The target was bacterial holo-[acyl-carrier-protein] synthase.

Target sequence: MIIGLGIDIVDIARLEAIYSRFGRRFLEKIFTPRELSVLPDNALSHIAGRFAAKEAAVKALGTGFSRGIGPQDIETLRNENGDPQLHFLQQAALRAQSLGVARGHLSISHERSVAAAVVVLEA

Starting binder sequence: QYLFSKRANELYAKGLLDDEGMEMYLNILDIFFDYLEDFKSIEEVEKFIDKAFAKLDKKVAKTITEEERKEVKKEFKETKKDMLLIYEMVKANQ

Predicted complex (target, then binder):
């Protein structure tokens, strides 16, 4: 049973402007050390997709970034097949558990100027 | 490497920030991120940002043209907008 759905679209140029102003200090507030450790050479598109994934995930939880749930409580790392996989941490994990989430599905897509992410949560 | 602001380097390279102005600008960014979780309200963040950039604006006004100063003030306005956005996202953890 689907119990949560979220979508987010990130303007890559907008994210580039933020990143160019603040650099790593910005990334360290948004991403976990594990996420930062796997950044690719052309990291901007990757960063945009993972940021969109975090936004989509908290929309699917029905909270947004609120109620003690911040960007670092949503982790997106590749699984054994190389696909991005969603992990809820801390308060986000508690929220997912309270909703009865058994599985989370994540899809990330990129196009020239945007990154998009969709999250589906099921029981 | 990711600690340095690329945009601040661009302002410096254009001569819009001298050595002291660059140091002041980077220090504003460092203080913001070091204390991000300690600000008690968006009003407190805004007060910090406005006071800090007003001081920097006075500094740059002594060394650049009025037209150049307009470009710098635009950059400060955009930086403030992004700082407030970041604060809103992070404060959710409080």
């Amino acid at each position: 049973m689907i119990i949560g759905l979220g979508i987010d679209i990130v303007d890559i140029a907008r994210l580039e402007a933020i990143y160019s102003r603040f650099g790593r200090r910005f990334l360290e507030k948004i991403f976990t050390p594990r996420e930062l450790s796997v950044l690719p050479d052309n990291a901007l598109s990757h960063i945009a997709g993972r940021f969109a994934a975090k936004e989509a995930a908290v929309k699917a939880l029905g909270t947004g970034f609120s109620r003690g749930i911040g960007p670092q409580d949503i982790e997106t790392l590749r699984n054994e097949n190389g696909d991005p996989q969603l992990h809820f941490l801390q308060q986000a994990a508690l929220r997912a558990q309270s909703l009865g989430v058994a599985r989370g599905h994540l899809s990330i897509s990129h196009e020239r100027s945007v990154a998009a992410a969709v999250v589906v949560l099921e029981a | 490497q990711y600690l340095f602001s690329k945009r601040a380097n661009e302002l410096y390279a254009k001569g819009l920030l001298d050595d002291e102005g660059m140091e002041m600008y980077l220090n504003i960014l460092d203080i913001f991120f070091d204390y991000l979780e300690d600000f008690k309200s968006i009003e407190e963040v805004e007060k910090f940002i406005d006071k800090a950039f007003a001081k920097l604006d006075k500094k740059v006004a002594k060394t650049i043209t009025e037209e150049e100063r307009k470009e710098v003030k635009k950059e400060f306005k955009e930086t403030k907008k992004d700082m407030l956005l970041i604060y809103e996202m992070v404060k959710a953890n409080q």

All structures and binding effects were predicted by computation rather than measured.

## Variant 1

Under F33W/L85F, predicted affinity fell sharply. In the starting design, Phe33 on binder helix 2 lay against target Phe22, Arg25, Phe26 and Lys29, while Leu85 on helix 4 only grazed target Arg14 and Ile18. No reliable pose emerged for the variant. Both replacements added bulk, but crowding at either site remained conjecture.

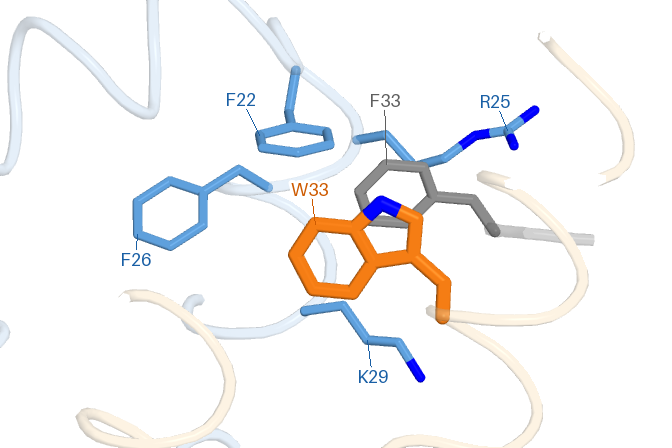
F33W is shown beside target Phe22, Arg25, Phe26 and Lys29, with the old side chain gray, the new one orange and target residues blue. In every panel, a dashed line is a polar contact in that particular model; only those that persist from model to model count as bonds in the text.

## Variant 2

Following E37M/E75D, the complex showed greatly impaired predicted binding. Binder Glu37 and Glu75 had formed salt bridges with target Lys29 and Arg21, respectively. Methionine removed one charge and aspartate shortened the reach of the other, which may have weakened both pairings, although the variant could not be placed with confidence.

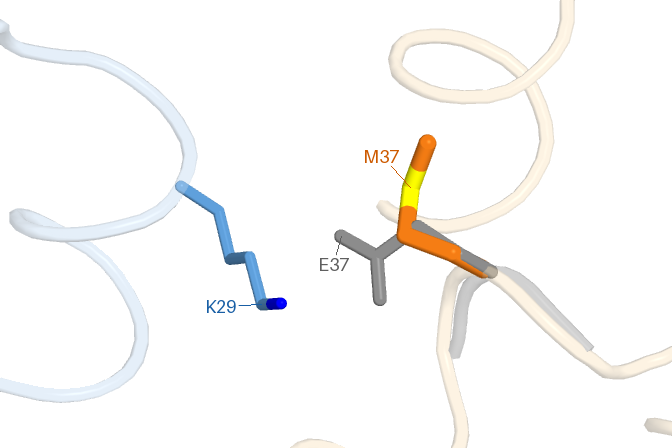
E37M is shown near target Lys29, with the variant laid onto the earlier design's pose.

## Variant 3

With Q1N/L29F, predicted affinity improved. Binder position 1 made no lasting contact in either form. On helix 2, Phe29 rested against target Phe22 as leucine had, plausibly offering a broader, aromatic surface. Binder Thr79 also gained a hydrogen bond and packing with target Arg21, and binder Met89 reached target Phe65. This variant became the incumbent, with both replacements carried forward.

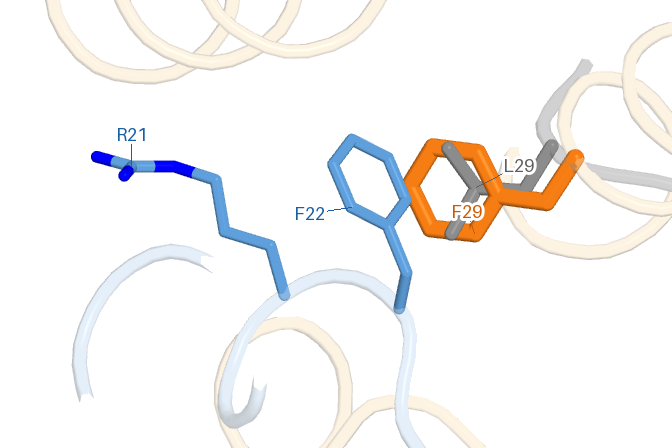
L29F is shown with target Arg21 and Phe22.

## Variant 4

The F4Y/M89R variant was predicted to be an impaired binder. Binder loop position 4 brushed target Gly23 with either ring. On helix 4, Met89 had nestled against target Phe51, Phe65 and Pro71, whereas Arg89 made only a salt bridge with target Glu55. The charge pair may not have repaid the lost nonpolar contact in this model, and the incumbent stood.

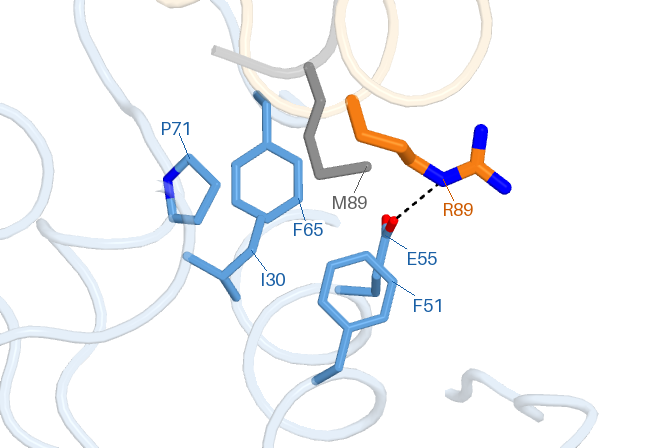
M89R is shown among target Ile30, Phe51, Glu55, Phe65 and Pro71.

## Variant 5

Built from the incumbent, R7N/D34E/E78Y was modelled as much the weaker binder. Binder Asn7 kept arginine's backbone hydrogen bond to target Ser20 and its contact with target Arg21, which binder position 78 scarcely reached in either form. Lengthening binder Asp34 to glutamate preserved the charge but broke the salt bridge with target Arg25, suggesting that geometry mattered. Binder Met89 also lost target Phe65 and Pro71.

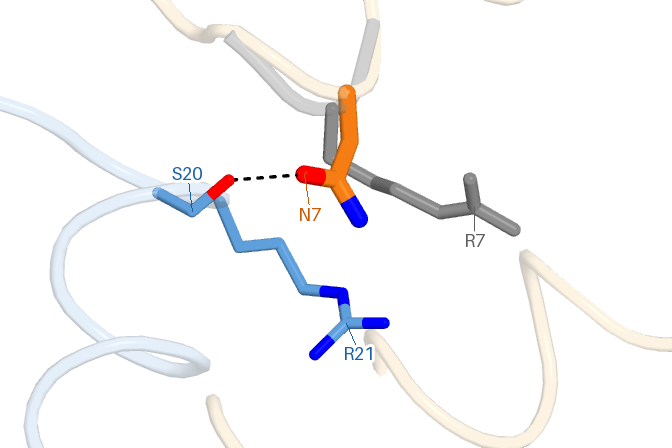
R7N is shown beside target Ser20 and Arg21.

## Variant 6

Relative to the incumbent, F4Y/L85F seemed to favor complex formation in the predictions. Binder Phe85 packed against target Ile18, which leucine had hardly reached, so the larger ring may have filled a gap. Binder Tyr4 only skimmed target Phe22 and Gly23, and binder Tyr2 lost its contacts with target Tyr19 and Arg24. Both replacements were retained in the new incumbent, although each had earlier fared poorly with a different partner.

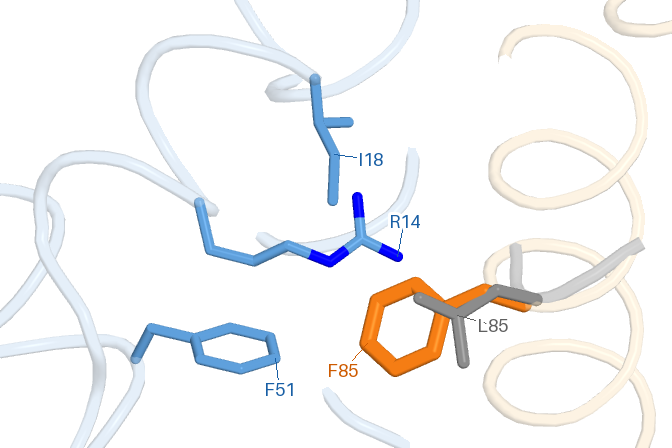
L85F is shown with target Arg14, Ile18 and Phe51.

## Variant 7

Under L3Y/K6M/E75F, computed affinity dropped steeply. Binder Leu3 had no persistent contact, and Lys6 bonded to target Ser20 through its backbone, which methionine could in principle also do. Phenylalanine, however, could not reproduce the salt bridge from binder Glu75 to target Arg21. That loss was a plausible cause, but there was no dependable pose to examine.

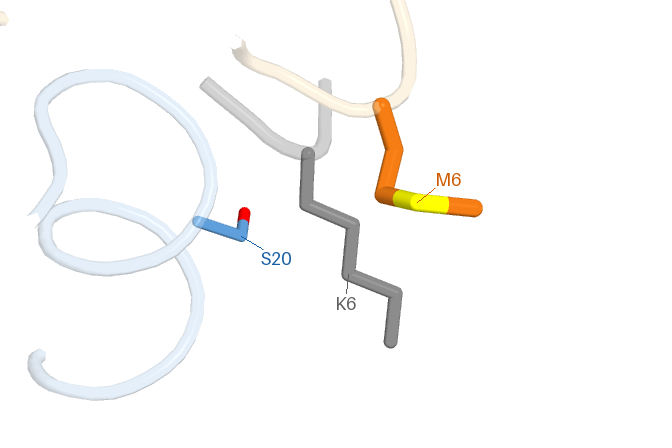
K6M is shown beside target Ser20.

## Variant 8

Following E23K/L36I/M89R, the complex showed improved predicted binding. Binder position 23 remained without steady contacts, and Ile36 lay against target Lys29 as leucine had. Binder Arg89 gave up methionine's contacts with target Ile30 and Pro71, but packed against Phe51 and Phe65 while forming a salt bridge with Glu55. Unlike in variant 4, it thus supplied both packing and charge, perhaps helped by binder Phe85 one helical turn away, which now also touched target Arg14. All three replacements passed into the new incumbent.

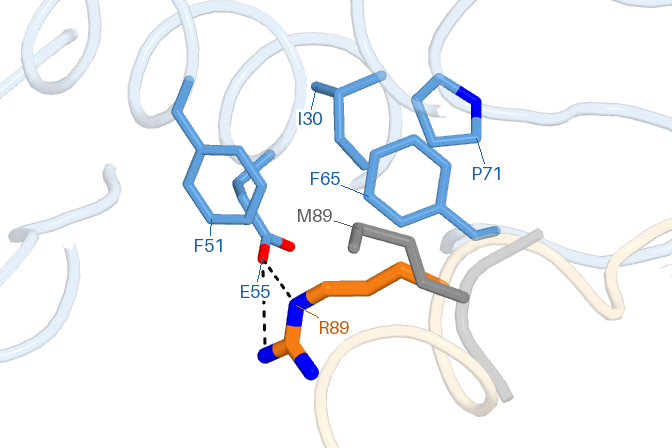
M89R is shown with target Ile30, Phe51, Glu55, Phe65 and Pro71.

## Variant 9

With F85N/Q94Y, predicted affinity worsened greatly. Binder Phe85 had spanned target Arg14, Ile18 and Phe51, whereas the terminal Gln94 had no stable partner. A small, polar asparagine would be expected to cover that largely nonpolar patch poorly, though this could not be checked because the variant's placement was uncertain.

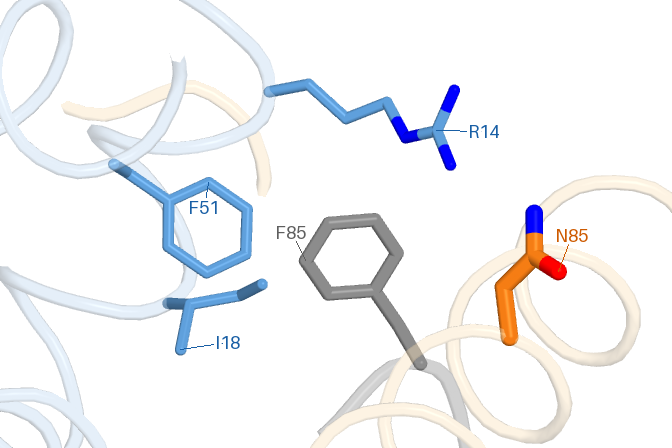
F85N is shown near target Arg14, Ile18 and Phe51.

## Variant 10

The E78Y/I86M variant was computed to be a poorer binder. Binder position 78 stayed at the fringe of target Arg21. On helix 4, Met86 kept isoleucine's contacts with target Phe22 and Phe26 and added Ile30. Although binder Tyr2 regained its contacts, binder Phe33 lost target Phe26, and binder Tyr4 lost target Phe22 and Arg25, which it had come to rest on in the incumbent. The longer side chain may have disturbed neighboring packing.

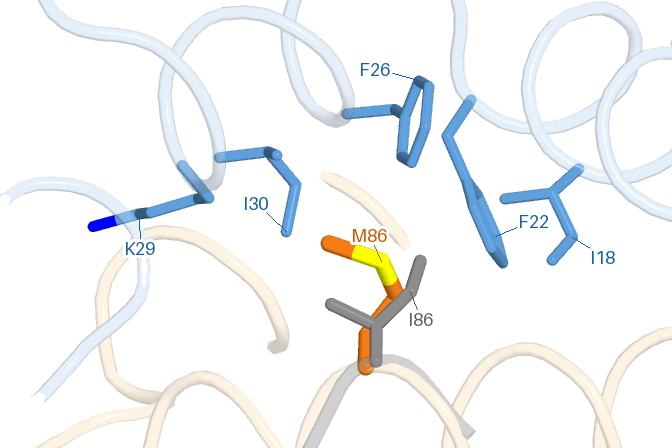
I86M is shown among target Ile18, Phe22, Phe26, Lys29 and Ile30.

## Variant 11

Derived from the incumbent, R7D/E78A was the weaker binder in the predictions. On binder helix 1, Asp7 still packed against target Ser20 and Arg21 and gained a salt bridge with the latter, while a different hydrogen bond to Ser20 replaced the one between backbones. Binder Ala78, like glutamate, made little contact with target Arg21. These seemingly compatible contacts did not explain the decline.

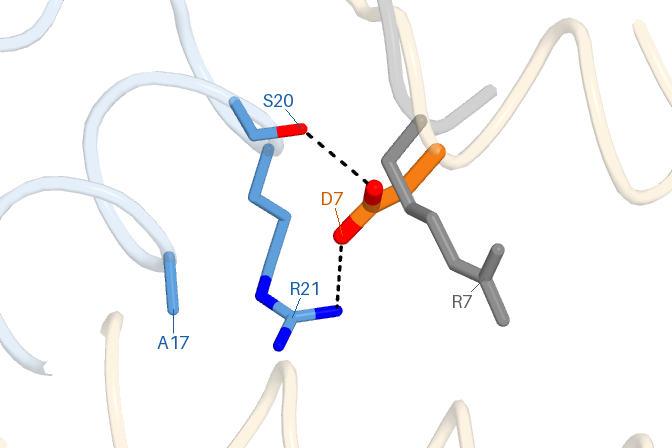
R7D is shown beside target Ala17, Ser20 and Arg21.

## Variant 12

Relative to the incumbent, Y4F/R89M appeared to disfavor complex formation in the model. Both replacements restored starting residues. Binder Phe4 merely grazed target Phe22 and Gly23, where tyrosine had packed against Phe22 and Arg25. Binder Met89 recovered target Ile30 and Pro71 but forfeited the Glu55 salt bridge, and binder Phe85 lost target Arg14. The result supported Tyr4 and Arg89 jointly in this background, without separating their contributions.

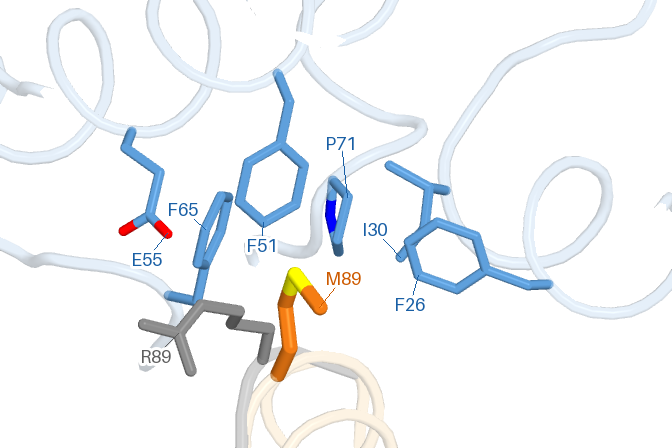
R89M is shown among target Phe26, Ile30, Phe51, Glu55, Phe65 and Pro71.

## Variant 13

Under K6A/D34E, predicted affinity went down. Binder Ala6 preserved the backbone hydrogen bond to target Ser20. As in variant 5, binder Glu34 failed to keep aspartate's salt bridge with target Arg25. Target Lys29 also lost its salt bridge with binder Glu37 and its hydrogen bond with the backbone of binder Phe33, suggesting a wider loosening along helix 2.

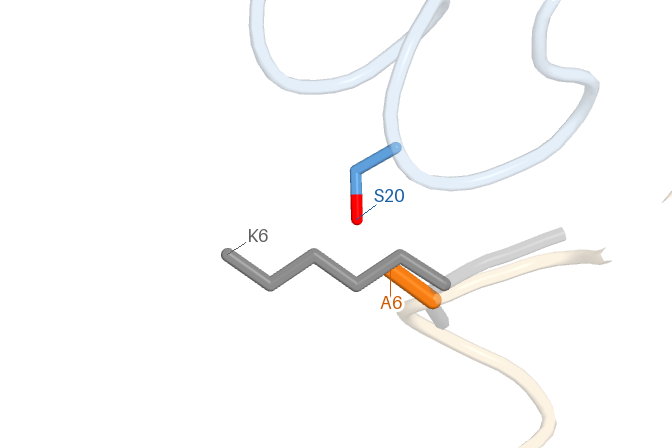
K6A is shown beside target Ser20.

## Variant 14

Following E37L/T79F/N93L, modelled binding was severely impaired, and the pose shifted. Binder Leu37 exchanged a salt bridge with target Lys29 for contact with Phe65. Binder Phe79 kept target Phe22 but lost threonine's hydrogen bond and packing with Arg21. Binder Leu93 met target Lys59 and Gly64, whereas asparagine had skirted Gly68. Binder Tyr4 and Lys6 lost their holds as well, and the added nonpolar contacts apparently did not compensate.

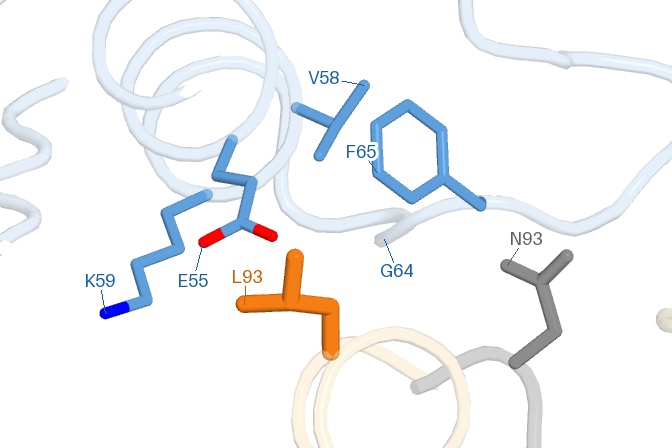
N93L is shown near target Glu55, Val58, Lys59, Gly64 and Phe65, with the old binder laid onto the new pose.

## Variant 15

With F33D/I86Y/R89Q, predicted affinity worsened drastically, and no credible pose was obtained. Binder Phe33 and Ile86 had both covered target Phe22 and Phe26, a surface probably ill suited to a charged aspartate or a bulky tyrosine. Glutamine at binder position 89 also lacked the charge to pair with target Glu55. Any of the three could have contributed.

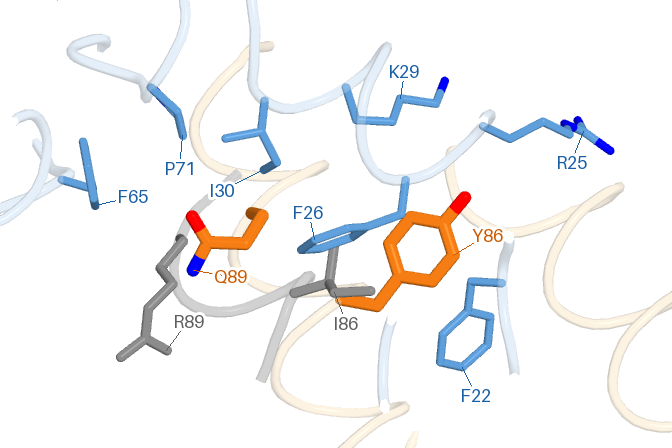
R89Q and I86Y are shown with target Phe22, Arg25, Phe26, Lys29, Ile30, Phe65 and Pro71.

## Variant 16

The D34Q/E78Y/D82E variant was predicted to be a strongly impaired binder. Neutral binder Gln34 lost contact with target Arg25, and Tyr78 again remained peripheral. On binder helix 4, Asp82 had bridged both target Arg14 and Arg21; the longer glutamate kept its packing on Ile18 and Phe22 but paired only with Arg14. The loss of two salt bridges offered a likely explanation.

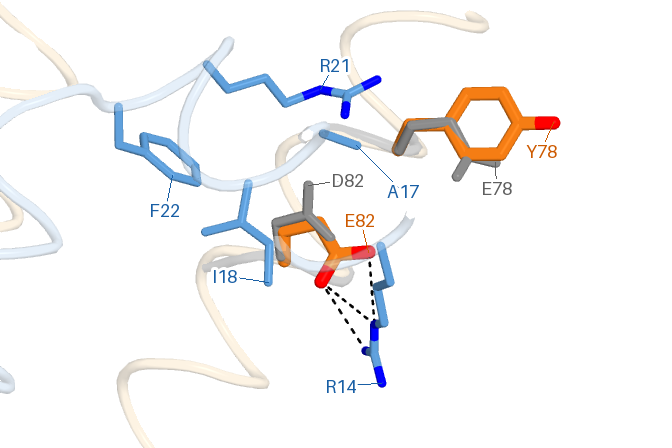
D82E and E78Y are shown with target Arg14, Ala17, Ile18, Arg21 and Phe22.

## Variant 17

Built from the incumbent, F33W/E37D was predicted to be the weaker binder. Binder Trp33 touched the same four target residues as phenylalanine but lost the backbone hydrogen bond to Lys29, while binder Asp37 kept its salt bridge to that lysine. Binder Ile36 lost target Lys29, and binder Asp82 lost target Phe22. Together with variant 1, this suggested that tryptophan fitted poorly, although it was never tested alone.

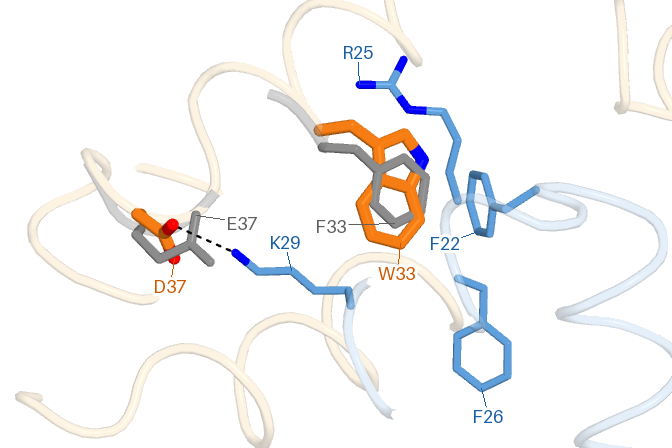
F33W and E37D are shown with target Phe22, Arg25, Phe26 and Lys29.

## Final design and target preferences

The best design was variant 8, which carried Q1N/F4Y/E23K/L29F/L36I/L85F/M89R. It had a confidently modelled interface and was predicted to bind far better than the starting design.

Final binder sequence: NYLYSKRANELYAKGLLDDEGMKMYLNIFDIFFDYIEDFKSIEEVEKFIDKAFAKLDKKVAKTITEEERKEVKKEFKETKKDMLFIYERVKANQ

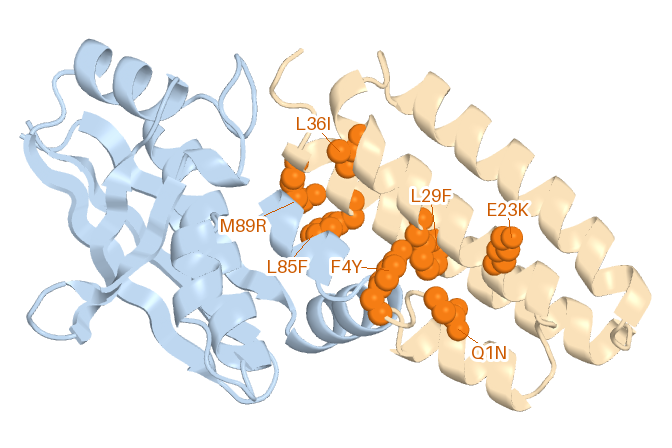
The final complex is shown with the target pale blue, the binder pale orange and side chains that differ from the start as orange spheres.

Because replacements were always combined, preferences at single positions remained inferences. The predictions favored a nonpolar core around target Phe22 and Phe26, supplied by binder Phe29, Phe33, Met83 and Ile86 and flanked by Tyr4. They also favored an aromatic ring at binder position 85, over target Ile18 and Phe51. Alongside it, binder Arg89 was favored where it could both pair with target Glu55 and pack against Phe51 and Phe65.

Around this core, the predictions favored acidic binder side chains of suitable length: Asp30 and Asp34 for target Arg25, Glu37 for Lys29, Glu75 for Arg21, and Asp82 for both Arg14 and Arg21. Binder Thr79 added a hydrogen bond to target Arg21, while the backbones of binder residues 5 to 7 and Ala92 secured the edges at target Ser20, Arg21 and Gly68.

The predictions disfavored variants that neutralized the acids at binder positions 34, 37 or 75, lengthened Asp34 or Asp82, enlarged Phe33, Thr79 or Ile86, or placed small polar residues at 33 or 85. New contacts generally brought no predicted benefit when the established packing and salt bridges were lost.